The target is a PRC-barrel domain-containing protein from Peregrinibacteria bacterium.

Target sequence: MQTRFSTCRGMEVVEETNGKLVGLISNMLIDPDSGKILGFYIFVNSGFFFGGEKFVSSIDVLNIGTRFIIRDVDVICDPNDIIRLQPILKDSRSVLKQRIVSESGRYLGKCADVQFDTKSFIVQWLFPKKLYKWMVSIPVSAILEIKPKMILVKNIDSAKSLAEEEGQSIFCSRTKVPDVSI

Starting binder sequence: DATIDFFRAMLRLLDALDELEDEDTEANRARVRRLRREARRIAREGGPELRAFNRRFERAIRERR

Modelled complex:
Amino acid sequence: MQTRFSTCRGMEVVEETNGKLVGLISNMLIDPDSGKILGFYIFVNSGFFFGGEKFVSSIDVLNIGTRFIIRDVDVICDPNDIIRLQPILKDSRSVLKQRIVSESGRYLGKCADVQFDTKSFIVQWLFPKKLYKWMVSIPVSAILEIKPKMILVKNIDSAKSLAEEEGQSIFCSRTKVPDVSI
Amino acid sequence: DATIDFFRAMLRLLDALDELEDEDTEANRARVRRLRREARRIAREGGPELRAFNRRFERAIRERR
């Protein structure tokens, strides 16, 4: 099953052990080398930890439906305490909010959303946006390189050209957003 | 739940601030002002812990600049 970051953002997080509301999804951590979502940031709904975001590894997410289900509150941690994540946390290469540029140098928009597989947690689509306008969707197979200041993608100029004229392509208007975006 | 409502308001405001940073228009400025007022209202109605958190949140927003 696939879903989008925009669907996940603001979604409730419930722990299975006691059925307790834990907080809300605020963001995700994407490994720029593999396209894998390593985990999710959470605003926690209780206690002394008002403030900075907390983190749950994707391996500890049991299900994503109308809510995120996690095993229990013990899987929630401070991302800064996870030694294996430190290289990626310090990595300036981002996916969300990043500029997307074709190999011919054409600016395609900023990555405003991603679609990922909820079983593998691998990103599969990028959704560029300019000025509130959704542009042609980009499959991750078209990514050539993720740089500190841009995502470089294969030339899709003819498909992009058609999308700009009609706001459509095989990826864009009439099928612009896979059904998950609703 | 007032805490959940506040977190949602905070996320909407953060998104609006990102859009304002991308494009500085009066419409985006007005949207940010409205969403800041909404977050303050929810925090005020939610009690002293949410009010304190909203103050830290507003400080963090100013320091992003």

All structures and binding outcomes described here come from computation, not from experiment.

## Variant 1: Ile4Asn

Ile4Asn is predicted to bind worse than the starting sequence, which remains the parent. Ile4, in the binder's first helix, rests against target Leu21, Leu24 and Asn45. With asparagine the complex cannot be modelled reliably, so any explanation is tentative, but isoleucine's branched shape may suit this largely nonpolar patch.

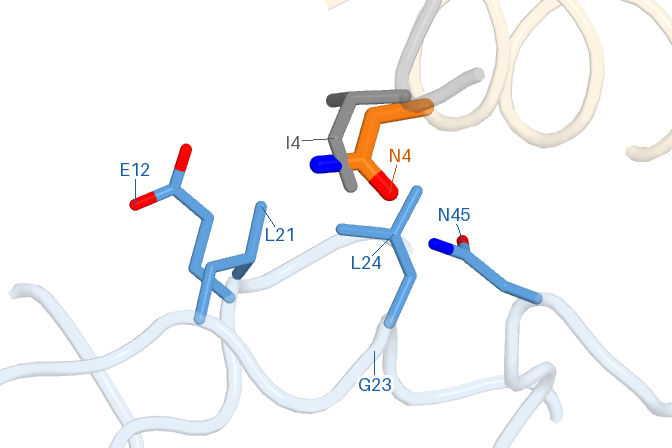
Ile4Asn near target Leu21, Leu24 and Asn45, with the old side chain gray, the new one orange and target residues blue. The close-ups each come from a single predicted structure, whose polar contacts are dashed; the discussion ignores those that don't recur across predictions.

## Variant 2: Glu23Asp

Predicted affinity rises with Glu23Asp, and the mutation is carried forward. In the loop after helix 1, glutamate contacts only target Leu131. Aspartate keeps that contact and also packs against and hydrogen-bonds to target Tyr132. Being one methylene shorter probably puts the carboxylate in a better position for this bond.

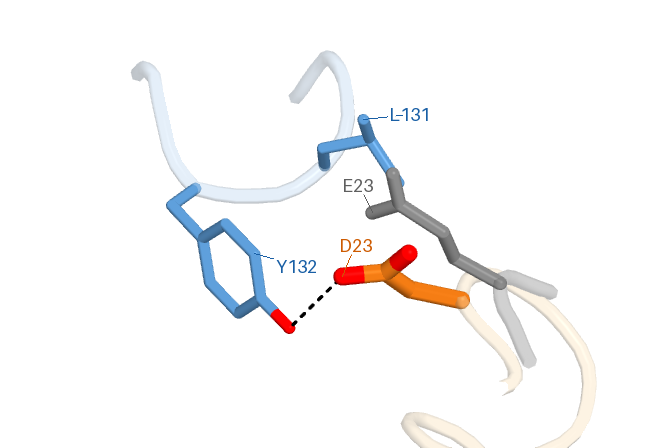
Glu23Asp beside target Leu131 and Tyr132.

## Variant 3: Arg8Asn

Arg8Asn is expected to hurt binding and is dropped. From helix 1, Arg8 forms a salt bridge with target Glu12 and lies against target Leu24. The short, neutral asparagine loses the bridge and only grazes Leu24, while binder Asp1 and Ile4 lose contact with target Asn45. Arginine's reach and charge may both contribute.

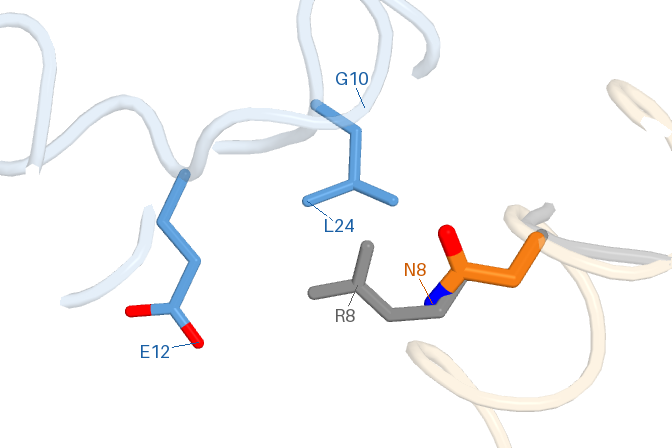
Arg8Asn with target Gly10, Glu12 and Leu24.

## Variant 4: Leu11Met

Leu11Met leaves predicted affinity about the same, and the parent sequence stands. Leu11, midway along helix 1, sits against target Arg9, Ser26 and Phe43. Methionine additionally reaches target Gly10 and Leu24, with a backbone hydrogen bond to Arg9. The extra contacts bring no evident benefit, suggesting that either hydrophobic side chain fills the site adequately.

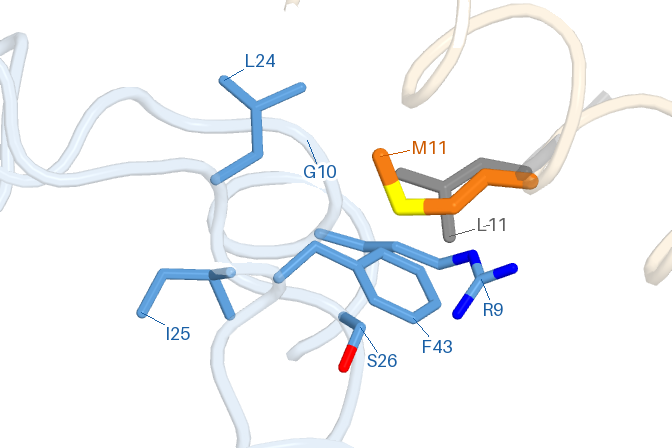
Leu11Met among target Arg9, Gly10, Leu24, Ser26 and Phe43.

## Variant 5: Phe7Leu/Met10Ile/Glu19Met

Phe7Leu/Met10Ile/Glu19Met performs about as well as the parent sequence in silico and is not retained. All three positions lie in helix 1. Leu7 keeps phenylalanine's contacts with target Leu24, Phe43 and Asn45 but misses Val44. Ile10 meets target Phe43 as methionine does, and Met19 adds target Leu131 to the existing Tyr132 contact. These nonpolar replacements seem tolerated, although gains and losses could cancel.

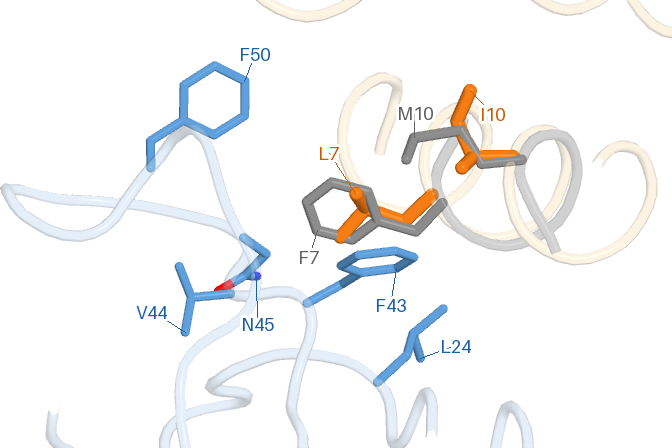
Phe7Leu/Met10Ile near target Leu24, Phe43, Val44 and Asn45.

## Variant 6: Phe7Ala/Asp23Tyr/Phe53His

Phe7Ala/Asp23Tyr/Phe53His is expected to be a much weaker binder and is discarded. Ala7 touches only target Phe43, giving up Leu24, Val44 and Asn45. Tyr23 spreads across target Lys130, Leu131 and Tyr132 and hydrogen-bonds to the backbone there. In helix 3, His53 contacts target Phe49 and Phe50 in place of Gly51. The lost bulk at position 7 is a plausible cause, but its effect is not isolated.

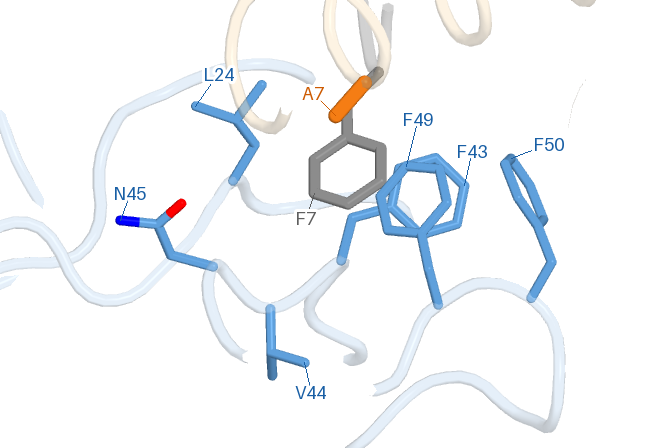
Phe7Ala with target Leu24, Phe43, Val44 and Asn45.

## Variant 7: Ile4Gln/Asp18Glu/Phe53Leu

Predicted affinity falls sharply with Ile4Gln/Asp18Glu/Phe53Leu, so the parent sequence is kept. In the parent, Ile4 covers target Leu21, Leu24 and Asn45, Asp18 in helix 1 pairs with target Lys97, and Phe53 rests on target Gly51. The variant yields no dependable model of the complex, so contacts cannot explain the decline.

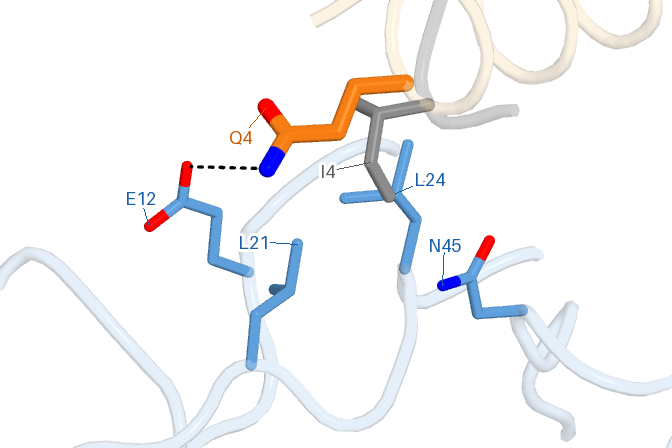
Ile4Gln near target Glu12, Leu21, Leu24 and Asn45.

## Variant 8: Met10Leu/Leu14Glu

Met10Leu/Leu14Glu outperforms the parent sequence in silico and replaces it. Leu10 preserves methionine's packing against target Phe43. One helical turn along, Leu14 only brushes target Arg9, whereas Glu14 forms a salt bridge with it. Binder Leu11 also gains a backbone hydrogen bond to that arginine. The new charge pair is an appealing explanation, though either mutation may contribute.

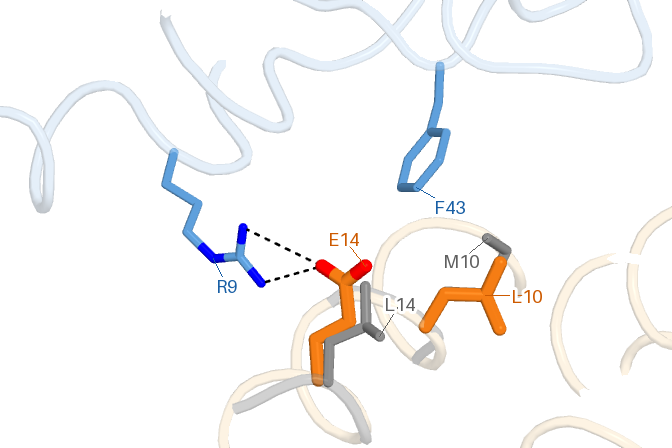
Met10Leu/Leu14Glu with target Arg9 and Phe43.

## Variant 9: Ile4Arg/Asp23Ala

Ile4Arg/Asp23Ala is predicted to bind far worse, and neither mutation is kept. Arg4 trades packing on target Leu21 and Leu24 for a salt bridge with target Glu12. Ala23 retains only a faint contact with target Leu131, and the hydrogen bonds from binder positions 19 and 23 to target Tyr132 disappear. The new bridge apparently cannot offset losses at both ends of helix 1.

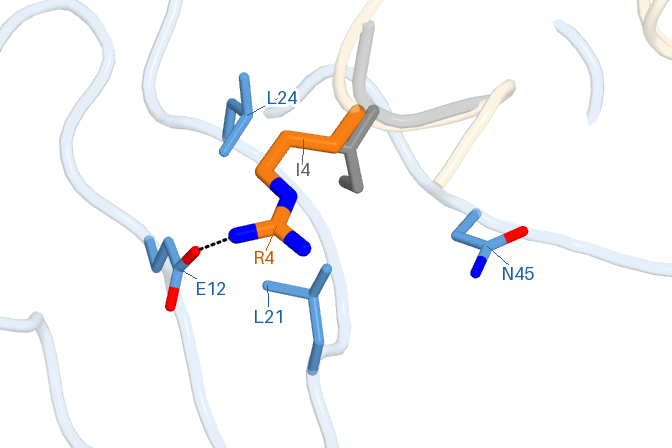
Ile4Arg with target Glu12, Leu21, Leu24 and Asn45.

## Variant 10: Asp23Arg

Asp23Arg underperforms in silico, leaving the parent sequence unchanged. Arginine makes only glancing contact with target Leu131 and Tyr132 and lacks aspartate's hydrogen bond to the tyrosine. A long, positive side chain seems a poor substitute for a short hydrogen-bond acceptor here.

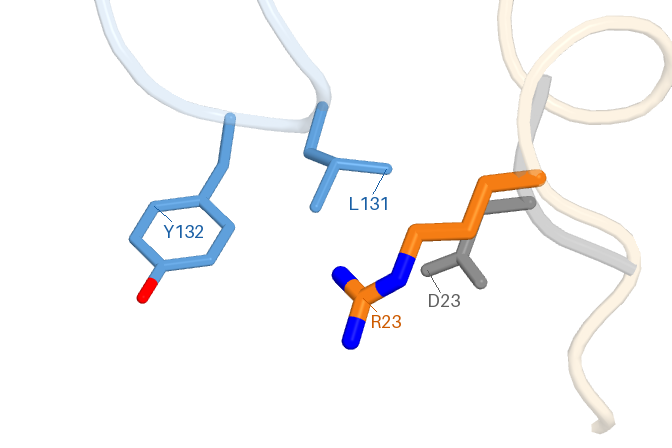
Asp23Arg beside target Leu131 and Tyr132.

## Variant 11: Asp18Tyr/Asp23Leu

Asp18Tyr/Asp23Leu is expected to be a weaker binder and is set aside. Tyr18 still lies against target Lys97 but has no charge for a salt bridge. Leu23 keeps target Leu131 and loses Tyr132, as binder Glu19 also does. Each mutation removes a polar interaction, and either could account for the result.

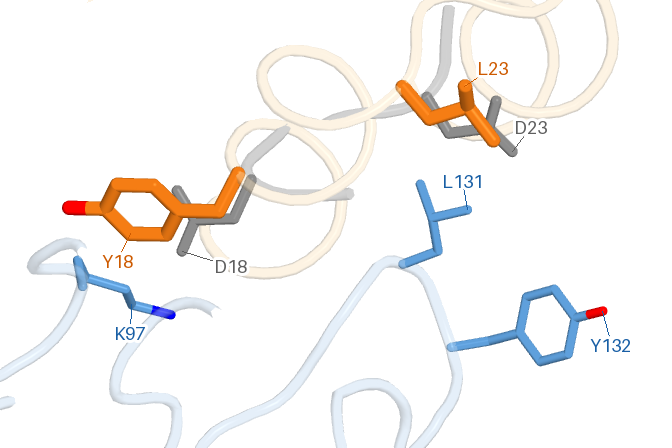
Asp18Tyr/Asp23Leu with target Lys97, Leu131 and Tyr132.

## Variant 12: Leu10Glu

With Leu10Glu, predicted affinity falls, so leucine stays. Leu10 packs against target Phe43, whereas glutamate makes no lasting contact with the target. Methionine, isoleucine and leucine all reach this aromatic ring, which suggests that the position needs a hydrophobic side chain.

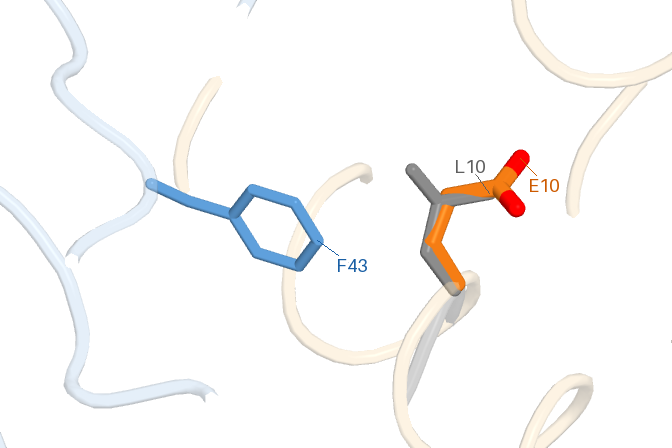
Leu10Glu next to target Phe43.

## Variant 13: Asp23Glu

Asp23Glu, a return to the starting residue, is expected to hurt binding and is not adopted. Glutamate again contacts only target Leu131, and binder positions 19 and 23 both lose their hydrogen bonds to target Tyr132. Since the charge is unchanged, side-chain length is the likely distinction, in agreement with variant 2.

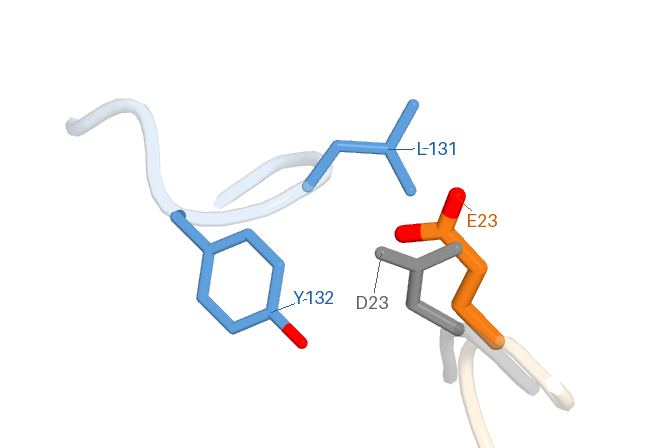
Asp23Glu beside target Leu131 and Tyr132.

## Variant 14: Asp1Ser/Arg8Leu/Asp23Phe

Asp1Ser/Arg8Leu/Asp23Phe is predicted to bind worse, and the parent sequence remains. At the N-terminus, Ser1 loses a marginal contact with target Asn45. Leu8 meets target Leu24 as arginine does. Phe23 covers target Leu131 and Tyr132 but cannot form aspartate's hydrogen bond. Binder Phe7 and Leu10 also part from target Asn45 and Phe43, respectively, so several losses may be involved.

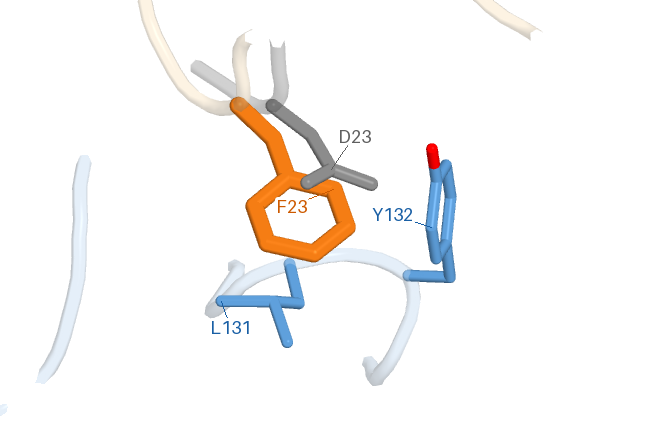
Asp23Phe beside target Leu131 and Tyr132.

## Variant 15: Phe53Glu

Phe53Glu is expected to help binding and joins the parent sequence. From helix 3, phenylalanine packs against target Phe43, Gly51 and Gly52. Glutamate keeps Gly51 and hydrogen-bonds to the backbone of Gly52, while binder Phe7 gains contact with target Phe50. Glycine leaves the backbone accessible, which may make a hydrogen-bond acceptor more useful here than an aromatic ring.

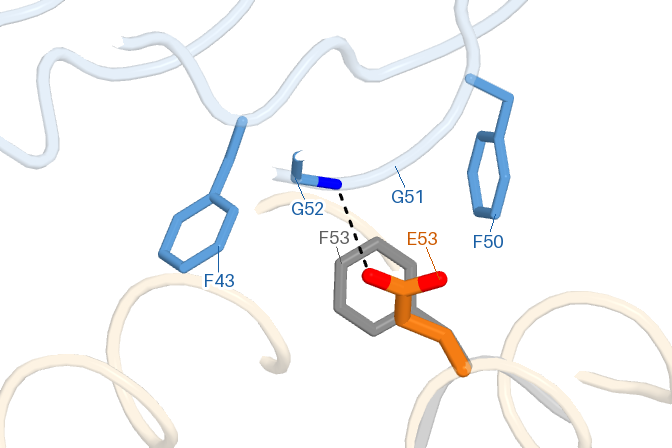
Phe53Glu with target Phe43, Phe50, Gly51 and Gly52.

## Variant 16: Asp18Glu/Asp22Leu

Asp18Glu/Asp22Leu underperforms by a wide margin in silico and is discarded. Near the end of helix 1, Asp18 and Asp22 form salt bridges with target Lys97 and Lys110, respectively. Both bridges vanish, as Glu18 hardly reaches Lys97 and Leu22 merely skims target Leu131. Binder Phe7 also exchanges target Val44, Asn45 and Phe50 for Phe48, suggesting that the disturbance extends along the helix.

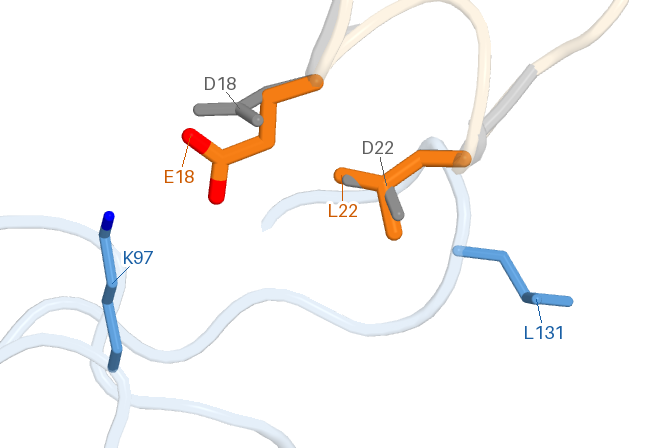
Asp18Glu/Asp22Leu near target Lys97 and Leu131, with the old binder superimposed on the new pose.

## Variant 17: Ile4Phe/Glu49Asp

Ile4Phe/Glu49Asp is expected to be a far weaker binder, and the parent sequence is kept. Phe4 extends isoleucine's contacts with target Leu21 and Leu24 to Val22, Gly23, Val44 and Asn45. In helix 3, Asp49 loses glutamate's packing on target Phe50 and only grazes Gly47. The binder shifts, and its Phe7 leaves target Val44, Asn45 and Phe50 for Phe48 and Phe49. The larger ring may displace helix 1, although the shortened residue 49 could also be responsible.

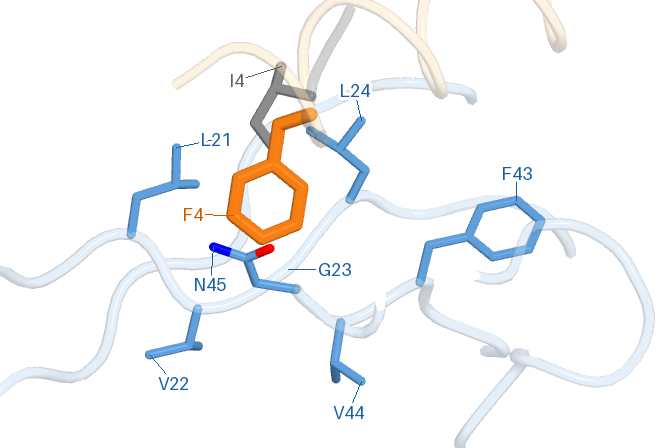
Ile4Phe among target Leu21, Val22, Gly23, Leu24, Val44 and Asn45.

## Variant 18: Ile4Thr/Asp22Glu/Arg65Leu

Ile4Thr/Asp22Glu/Arg65Leu is predicted to bind better, and all three mutations are kept. Thr4, beta-branched like isoleucine, gives up target Leu21 but retains Leu24 and hydrogen-bonds to Asn45. Glu22 preserves the salt bridge with target Lys110 and adds packing against it. C-terminal residue 65 has no persistent target contact before or after, and binder Arg8 loses its bridge to target Glu12. Positions 4 and 22 are the likelier contributors, but neither is tested alone.

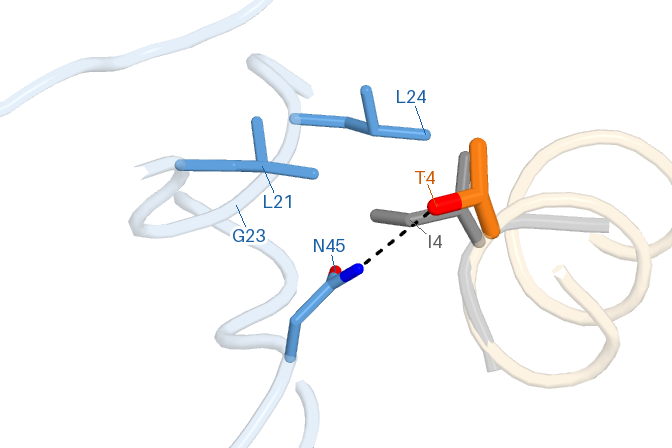
Ile4Thr with target Leu21, Gly23, Leu24 and Asn45.

## Final design

Variant 18 is the best design overall, with a confidently modelled interface and much higher predicted affinity than the starting binder. It carries Ile4Thr/Met10Leu/Leu14Glu/Asp22Glu/Glu23Asp/Phe53Glu/Arg65Leu.

Final binder sequence: DATTDFFRALLRLEDALDELEEDDTEANRARVRRLRREARRIAREGGPELRAENRRFERAIRERL

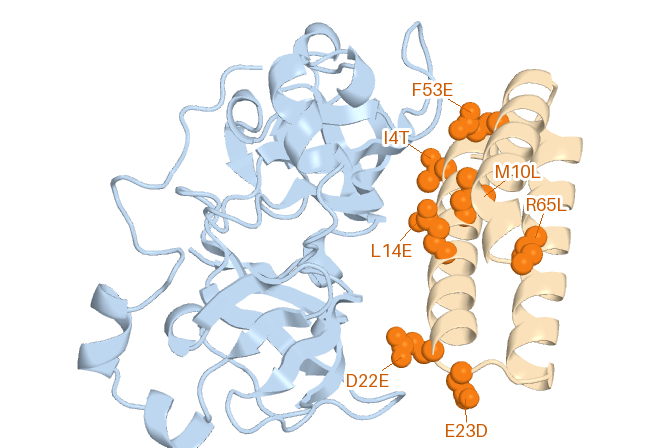
The final complex, with the target pale blue, the binder pale orange and side chains that differ from the start shown as orange spheres.

## What the predictions favor

Helix 1 carries most of the interface. The predictions favor sizeable hydrophobic side chains at binder positions 7, 10 and 11, around target Phe43. Position 4 appears to suit a compact, beta-branched isoleucine or threonine against target Leu24, and position 8 is better served by arginine than by asparagine.

Further along, the favored designs present acids to the target's basic residues: binder Glu14 and Asp15 to Arg9, Asp18 to Lys97, and Asp22 or Glu22 to Lys110. Binder position 23 favors aspartate specifically, hydrogen-bonded to target Tyr132. On helix 3, glutamate at position 53 is favored for reaching the backbone of target Gly52, while binder Glu49 and Leu50 lie against target Phe50.

The predictions argue most directly against asparagine at binder position 4 or 8, glutamate at 10, and glutamate or arginine at 23. Long or bulky residues at 4, alanine at 7 and replacements for Asp18 are also best avoided, although that evidence comes only from combined mutations. Extra contacts do not by themselves raise predicted affinity, and the favored designs keep both the hydrophobic packing and the salt bridges to the two target lysines.